Biochemist: The target is an HNH endonuclease signature motif containing protein from Eubacteriales.

Target sequence: MPQRVERPCRAHLCPNTTSNKNGYCDEHQALAVERRGSAYHRGYDKQWAKFRIRYLREHPLCVDCLDKPLPGEPVQPATEIHHIQKLRDRPDLKYHPDNLMALCHKHHSIRTARGE

Starting nanobody, numbered sequentially: EVQLVESGGGLVQPGGSLRLSCAASGVTFYALVMGWFRQAPGKGREFVATHLEPDGTVRTNYADSVKGRFTISRDNAGNSVYLQMNSLRAEDTAVYYCLFIYKVSGSGYIFQNYWGQGTQVTVSS

Predicted starting complex, target first:
């Protein structure tokens, strides 16, 4: 049987712990299902995916390549969206254009490795 | 307003050649980057080639699928970019879009991106 470490339930203000894979206790499994399968929740997932496709189409090249080229590297296509202020800290800026950078994998990894 | 117009697309047999052109109007200074992307039916837009000239030093980049067959070049005086496509294959069939990127004066990371409306390239027997 798989063993999972008990951790706090992800439901807001829930005092329970859980070993369930999705991080919700048994009492809040309906919330997990609702968020995953609800039209509202599916709309948010689709909204980010659609936004990502549109954003990278409109910003198709790595901005670090344009401004801070790596030695001997040509400009690379962007494959990642980087949040300047992390989503954990500023979820209200998730879609804000001033908080977004289009980056290639290499430059995205460099920024992530230094804690950005 | 900056406007980009592509031309040179068409129908060609496998192994043939086409030369795409894209000219910008409505702007009085040269782009930092000029490039080409393409979109095949049912697929996302994919990178083809870029021409970067930030300090007089030319840097070009090509998708692996087109290296050795396609050549990008630019004419700054004509504010134009070209894509010479040789040894065309059926998988090169797509709408080709030009891209110009301008650096905005006085700001470090502000770029303005302009896309053309696309030109169809069809490689078919």
């Amino acid at each position: 049987m798989p063993q999972r470490v008990e951790r706090p339930c992800r439901a807001h203000l829930c005092p329970n712990t859980t070993s369930n894979k999705n991080g919700y206790c048994d009492e809040h499994q309906a919330l997990a299902v609702e968020r995953r399968g609800s039209a509202y929740h599916r709309g948010y997932d689709k909204q980010w995916a659609k936004f990502r496709i549109r954003y990278l189409r409109e910003h198709p090249l790595c901005v670090d390549c344009l401004d801070k080229p790596l030695p001997g590297e040509p400009v690379q296509p962007a494959t990642e969206i980087h949040h300047i202020q992390k989503l954990r800290d500023r979820p209200d800026l998730k879609y804000h254009p001033d908080n977004l950078m289009a980056l290639c994998h290499k430059h995205h990894s460099i920024r992530t490795a230094r804690g950005e | 307003e900056v406007q980009l117009v592509e031309s040179g697309g068409g129908l060609v047999q496998p192994g043939g050649s086409l030369r795409l052109s894209c000219a910008a109007s409505g702007v009085t200074f040269y782009a930092l980057v000029m490039g080409w992307f393409r979109q095949a039916p049912g697929k996302g837009r994919e990178f083809v080639a870029t021409h970067l000239e930030p300090d007089g030093t030319v840097r070009t980049n090509y998708a692996d699928s087109v290296k050795g067959r396609f050549t990008i070049s630019r004419d700054n005086a004509g504010n134009s970019v070209y894509l010479q496509m040789n040894s065309l294959r059926a998988e090169d069939t797509a709408v080709y879009y030009c891209l110009f990127i301008y650096k905005v004066s006085g700001s470090g990371y502000i770029f303005q991106n302009y896309w053309g409306q696309g030109t169809q390239v069809t490689v078919s027997s």

Structural biologist: Every structure and outcome here comes from computational prediction, with nothing measured in an assay.

Biochemist: Would the L99V design outcompete the starting nanobody?

Structural biologist: Plausibly not; the predictions look evenly matched. The starting binder has no reliable placement on the target, and its new Val99, in CDR3, makes no consistent contact. The start remains our baseline.

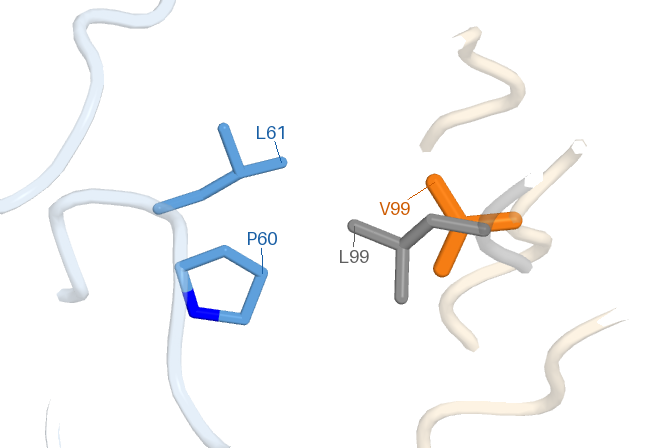
L99V near target Pro60 and Leu61, with the old side chain gray, the new one orange and target residues blue. These views use one predicted model apiece and draw its polar contacts as dashes; only those that persist from model to model count as bonds in the text.

Biochemist: Does the binder attach better after T50N, in CDR2?

Structural biologist: No, it is predicted to attach less well. A more polar amide replaces threonine, but neither version docks convincingly, so contacts cannot explain the loss.

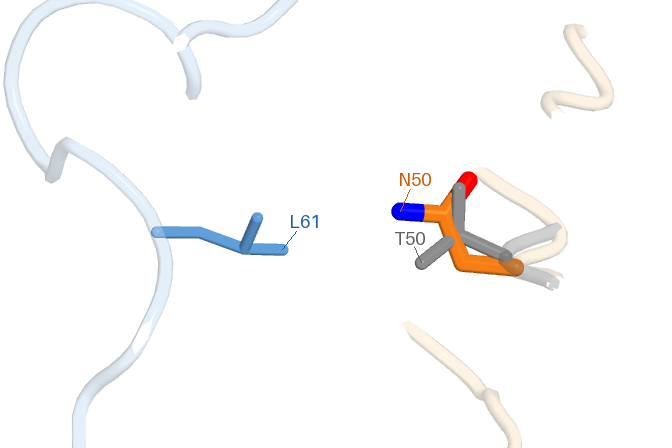
T50N near target Leu61, with the old binder laid onto the new pose.

Biochemist: Does binding rise after L99G?

Structural biologist: No, predicted binding falls. Glycine removes the side chain and may loosen the base of CDR3, though the placement is too uncertain to confirm that.

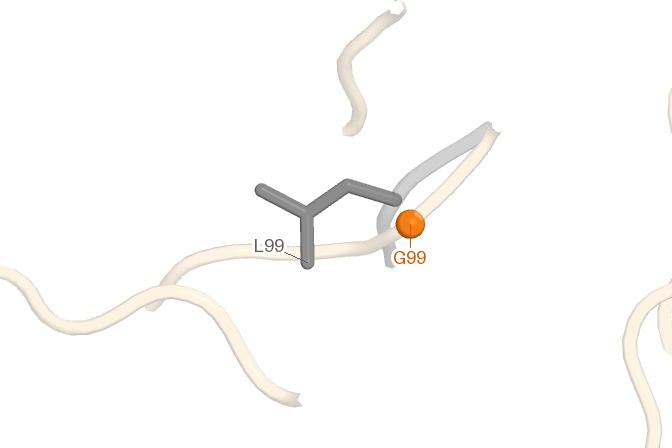
L99G, with the old binder laid onto the new pose and no target residue close enough to draw.

Biochemist: How does L99W change affinity?

Structural biologist: It probably lowers it in the model, again without a dependable pose. Since valine is tolerated while glycine and tryptophan lose, I infer that binder position 99 prefers a medium-sized hydrophobic side chain.

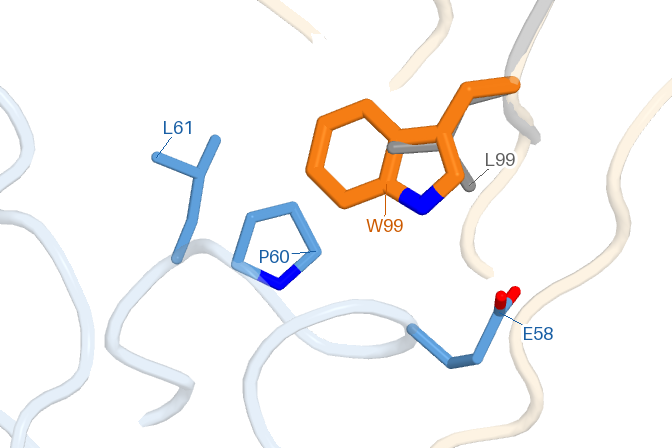
L99W near target Glu58, Pro60 and Leu61, with the old binder laid onto the new pose.

Biochemist: Does binding get worse or better with V33E, in CDR1?

Structural biologist: Worse, most likely, by the prediction. A charge may be unwelcome in place of the nonpolar valine, but there are no trustworthy contacts to show why.

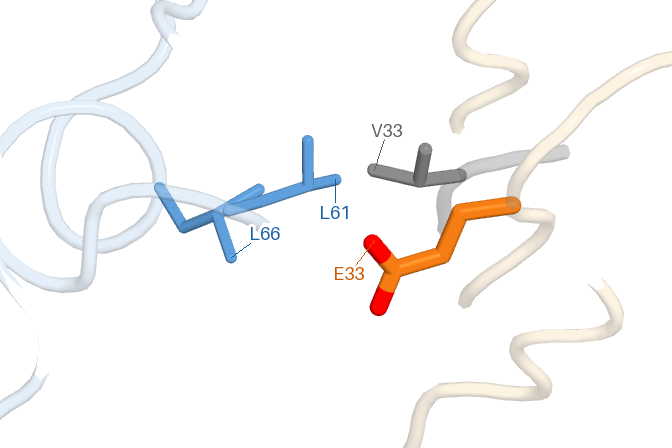
V33E near target Leu61 and Leu66.

Biochemist: Would Y109L, in CDR3, outcompete the baseline?

Structural biologist: Plausibly not; they are modelled as about equal. Binder Leu109 rests against target Asp67, whereas the tyrosine had no reliable placement. That contact brings no clear advantage, so the baseline stays.

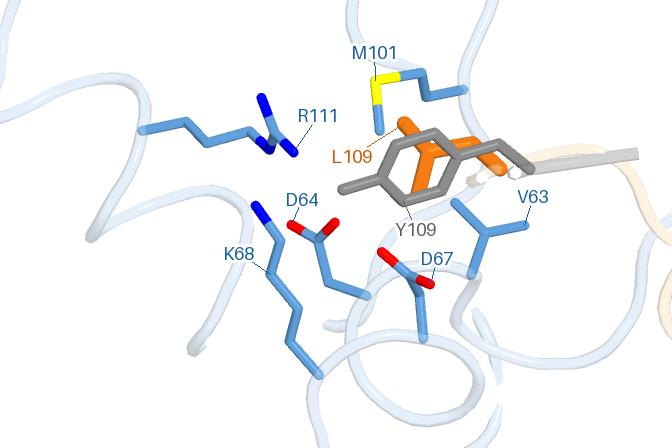
Y109L with target residues including Val63, Asp67 and Met101.

Biochemist: Does the binder attach better after L99K/Y109E?

Structural biologist: No, it is expected to attach less well. Both substitutions put charges into CDR3, but the docking remains unresolved and neither can be blamed alone.

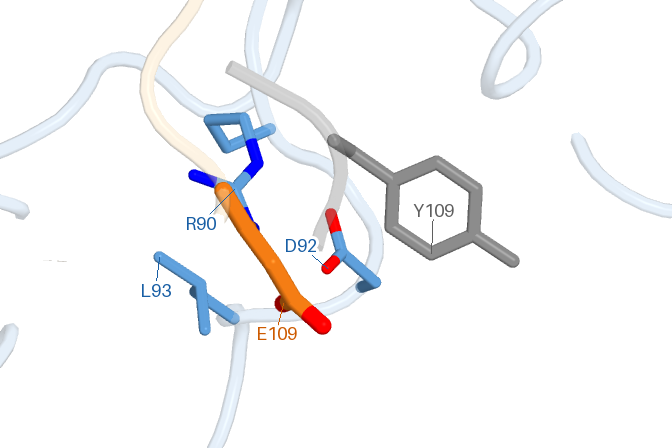
Y109E near target Arg90, Asp92 and Leu93, with the old binder laid onto the new pose.

Biochemist: Does binding rise after G108A/F111S?

Structural biologist: No, computed binding stays flat. CDR3 gains a methyl group at one position and trades an aromatic ring for a hydroxyl at the other. With no settled pose, I cannot tell whether both are harmless or their effects cancel.

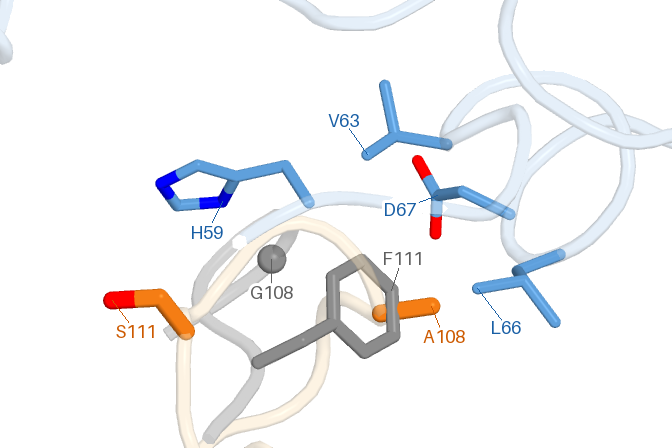
G108A/F111S with target His59, Val63, Leu66 and Asp67.

Biochemist: How does K103E change affinity?

Structural biologist: It probably lowers it, according to the prediction. Reversing this CDR3 charge could spoil an electrostatic attraction, although neither design is placed firmly enough to identify a partner.

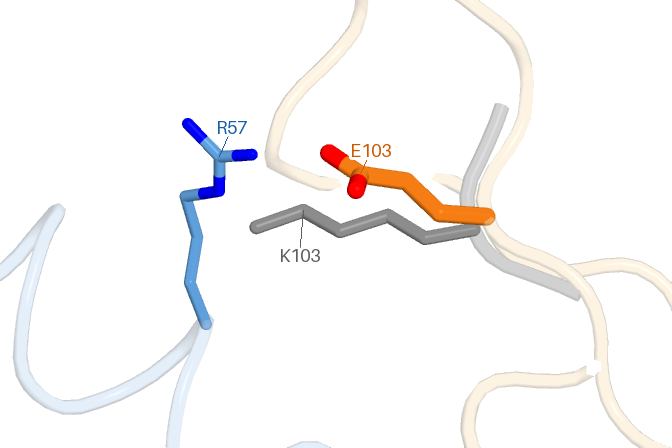
K103E near target Arg57, with the old binder laid onto the new pose.

Biochemist: Is binding worse or better with L99R/F111L?

Structural biologist: Most likely worse in the model. A long, charged arginine departs from the apparent preference at binder position 99, but Phe111 changes too, and no reliable contacts separate their effects. The baseline is still the start.

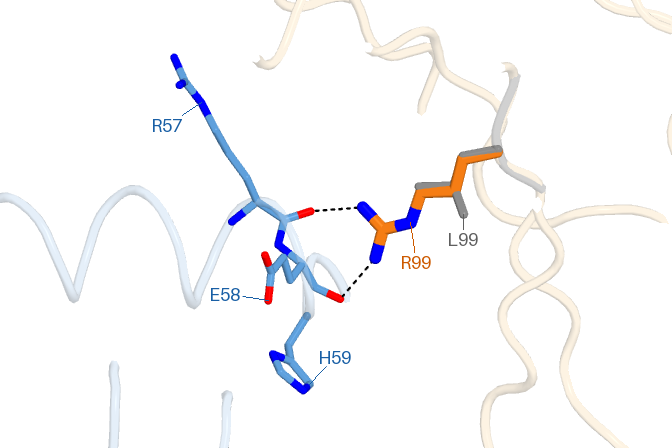
L99R near target Arg57, Glu58 and His59, with the old binder laid onto the new pose.

Biochemist: Would V33L outcompete the baseline?

Structural biologist: Yes, plausibly, and by a large predicted margin. Where the valine design had no settled pose, binder Leu33 now nestles against target Leu61 and Leu66. Leucine's extra reach probably lets CDR1 meet this hydrophobic patch, which would also explain why glutamate fared poorly here. V33L becomes the baseline.

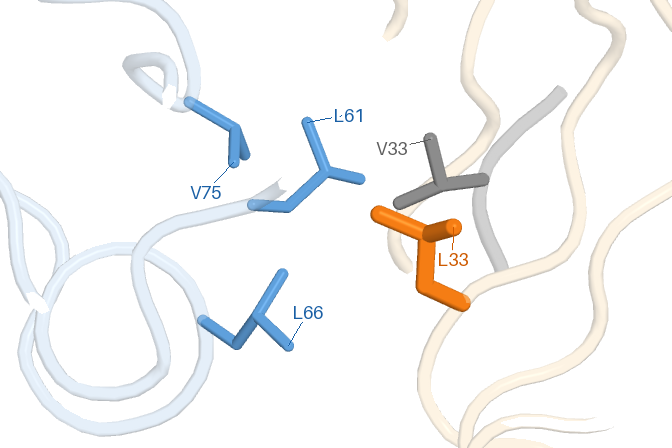
V33L with target Leu61, Leu66 and Val75.

Biochemist: Does that binder attach better after N113H, in CDR3?

Structural biologist: Yes, it is predicted to attach better. Binder Asn113 touched target His59 and hydrogen-bonded to the backbone of target Glu58. Histidine keeps the His59 contact but gives up the bond. Elsewhere, binder Lys103 gains packing against target Asp67, and binder Trp115 against target Glu58. The ring may help the surrounding surface fit more closely. N113H joins V33L in the baseline.

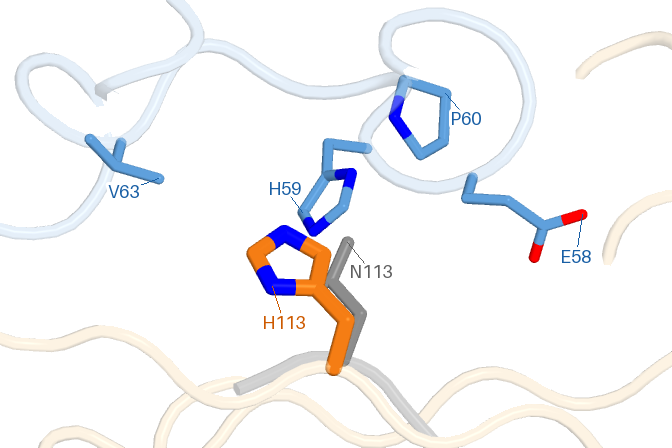
N113H with target Glu58, His59, Pro60 and Val63.

Biochemist: Does binding rise after L52E/L99S?

Structural biologist: No, predicted binding falls sharply. In the baseline, binder Leu52 in CDR2 lies against target Leu66, and binder Leu99 against target Pro60. With both replaced, the binder no longer docks reliably. Polar side chains probably suit those nonpolar surfaces poorly, though the loss cannot be assigned to either substitution alone.

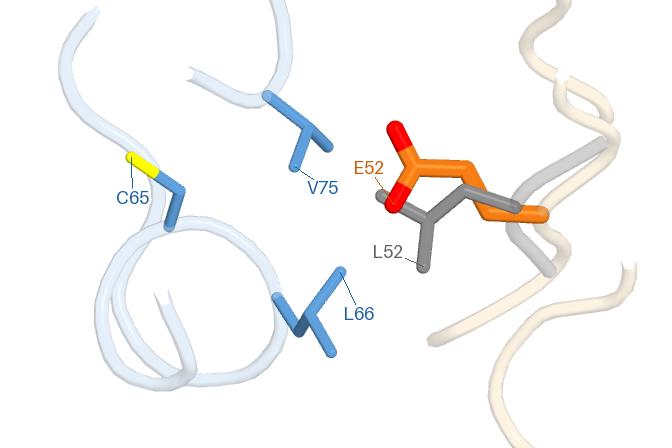
L52E near target Cys65, Leu66 and Val75, with the variant laid onto the earlier design's pose.

Biochemist: How does I101H, in CDR3, change affinity?

Structural biologist: It probably lowers it, and the computed drop is large. Binder Ile101 sits against target Leu66, while the histidine design has no dependable pose. I infer that a flat, polar ring is a poor replacement for branched hydrocarbon against that leucine.

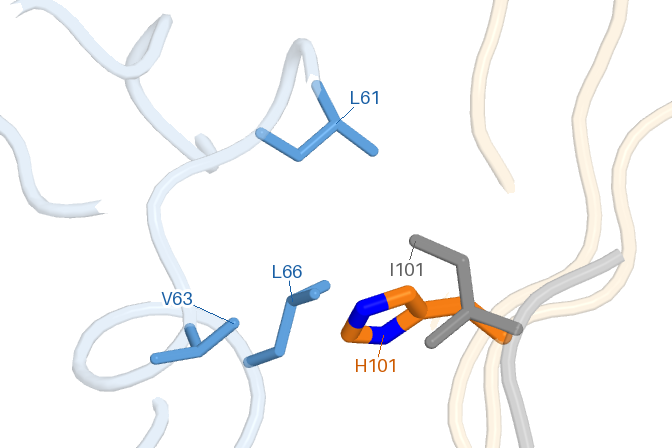
I101H with target Leu61, Val63 and Leu66.

Biochemist: Does binding get worse or better with L52Y/E53D, in CDR2?

Structural biologist: Better, most likely, by the prediction. Binder Tyr52 keeps leucine's contact with target Leu66, hydrogen-bonds to that residue's backbone, and reaches target Pro69 and Val75. Binder position 53 makes no lasting contact as either acid.

Elsewhere, binder Leu33 gains contact with target Val75, binder Arg45 meets target Arg57, and binder Arg59 hydrogen-bonds to the backbone of target Glu73. Binder Lys103 loses its packing against target Asp67. Tyrosine offers a broad ring and a hydroxyl, which plausibly suit this site, but the gain belongs to the pair, and both enter the baseline.

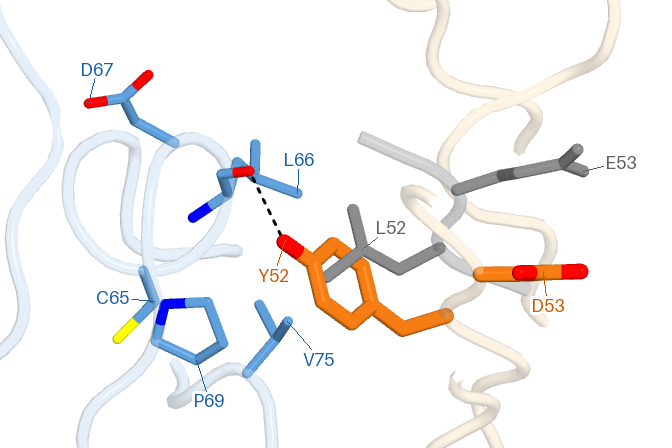
L52Y/E53D with target residues including Leu66, Pro69 and Val75.

Biochemist: Would I110L, in CDR3, outcompete the baseline?

Structural biologist: Plausibly not; they look evenly matched in the model. Neither side chain consistently touches the target, so exchanging these isomers probably matters little. The baseline keeps Ile110.

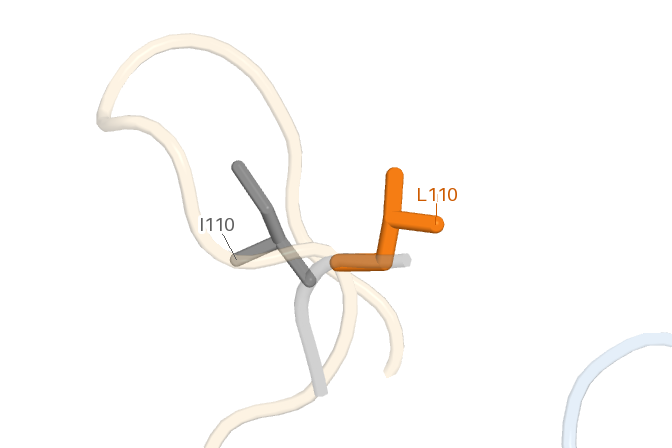
I110L, with no target residue close enough to draw.

Biochemist: Which design comes out best overall?

Structural biologist: V33L/L52Y/E53D/N113H. It is predicted to bind far better than the start, with moderate confidence in its modelled interface.

Its sequence is: EVQLVESGGGLVQPGGSLRLSCAASGVTFYALLMGWFRQAPGKGREFVATHYDPDGTVRTNYADSVKGRFTISRDNAGNSVYLQMNSLRAEDTAVYYCLFIYKVSGSGYIFQHYWGQGTQVTVSS

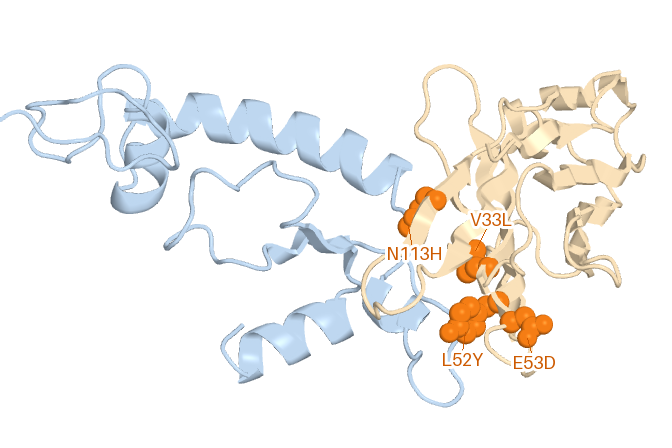
The whole final complex, with the target pale blue, the binder pale orange and side chains that differ from the start as orange spheres.

Biochemist: What does this target want from a binder?

Structural biologist: The predictions favor hydrophobic coverage of target Pro60, Leu61, Leu66 and Val75. On the binder, that means leucine at 33, the clearest individual gain, and medium-sized aliphatic side chains at 99 and 101. Tyrosine at 52, introduced alongside Asp53, combines packing with a backbone hydrogen bond. Binder Leu32 and Phe111 also lean on target Leu66, while the binder's framework Phe37 covers target Pro60 and Leu61.

Around that patch, the predictions favor binder His113 against target His59. Binder Trp115 and Arg59 hydrogen-bond to the target's backbone, though neither is tested by substitution. Binder Lys103, despite its lost packing, forms a salt bridge with target Asp67 in the final model, which suggests keeping it positive.

The changes to avoid in the binder are an acid at 33 or 103, glycine or tryptophan at 99, histidine at 101, and polar replacements at 52 and 99 together. The predictions favor well-fitted nonpolar side chains at the center, with hydrogen bonds and charges around them.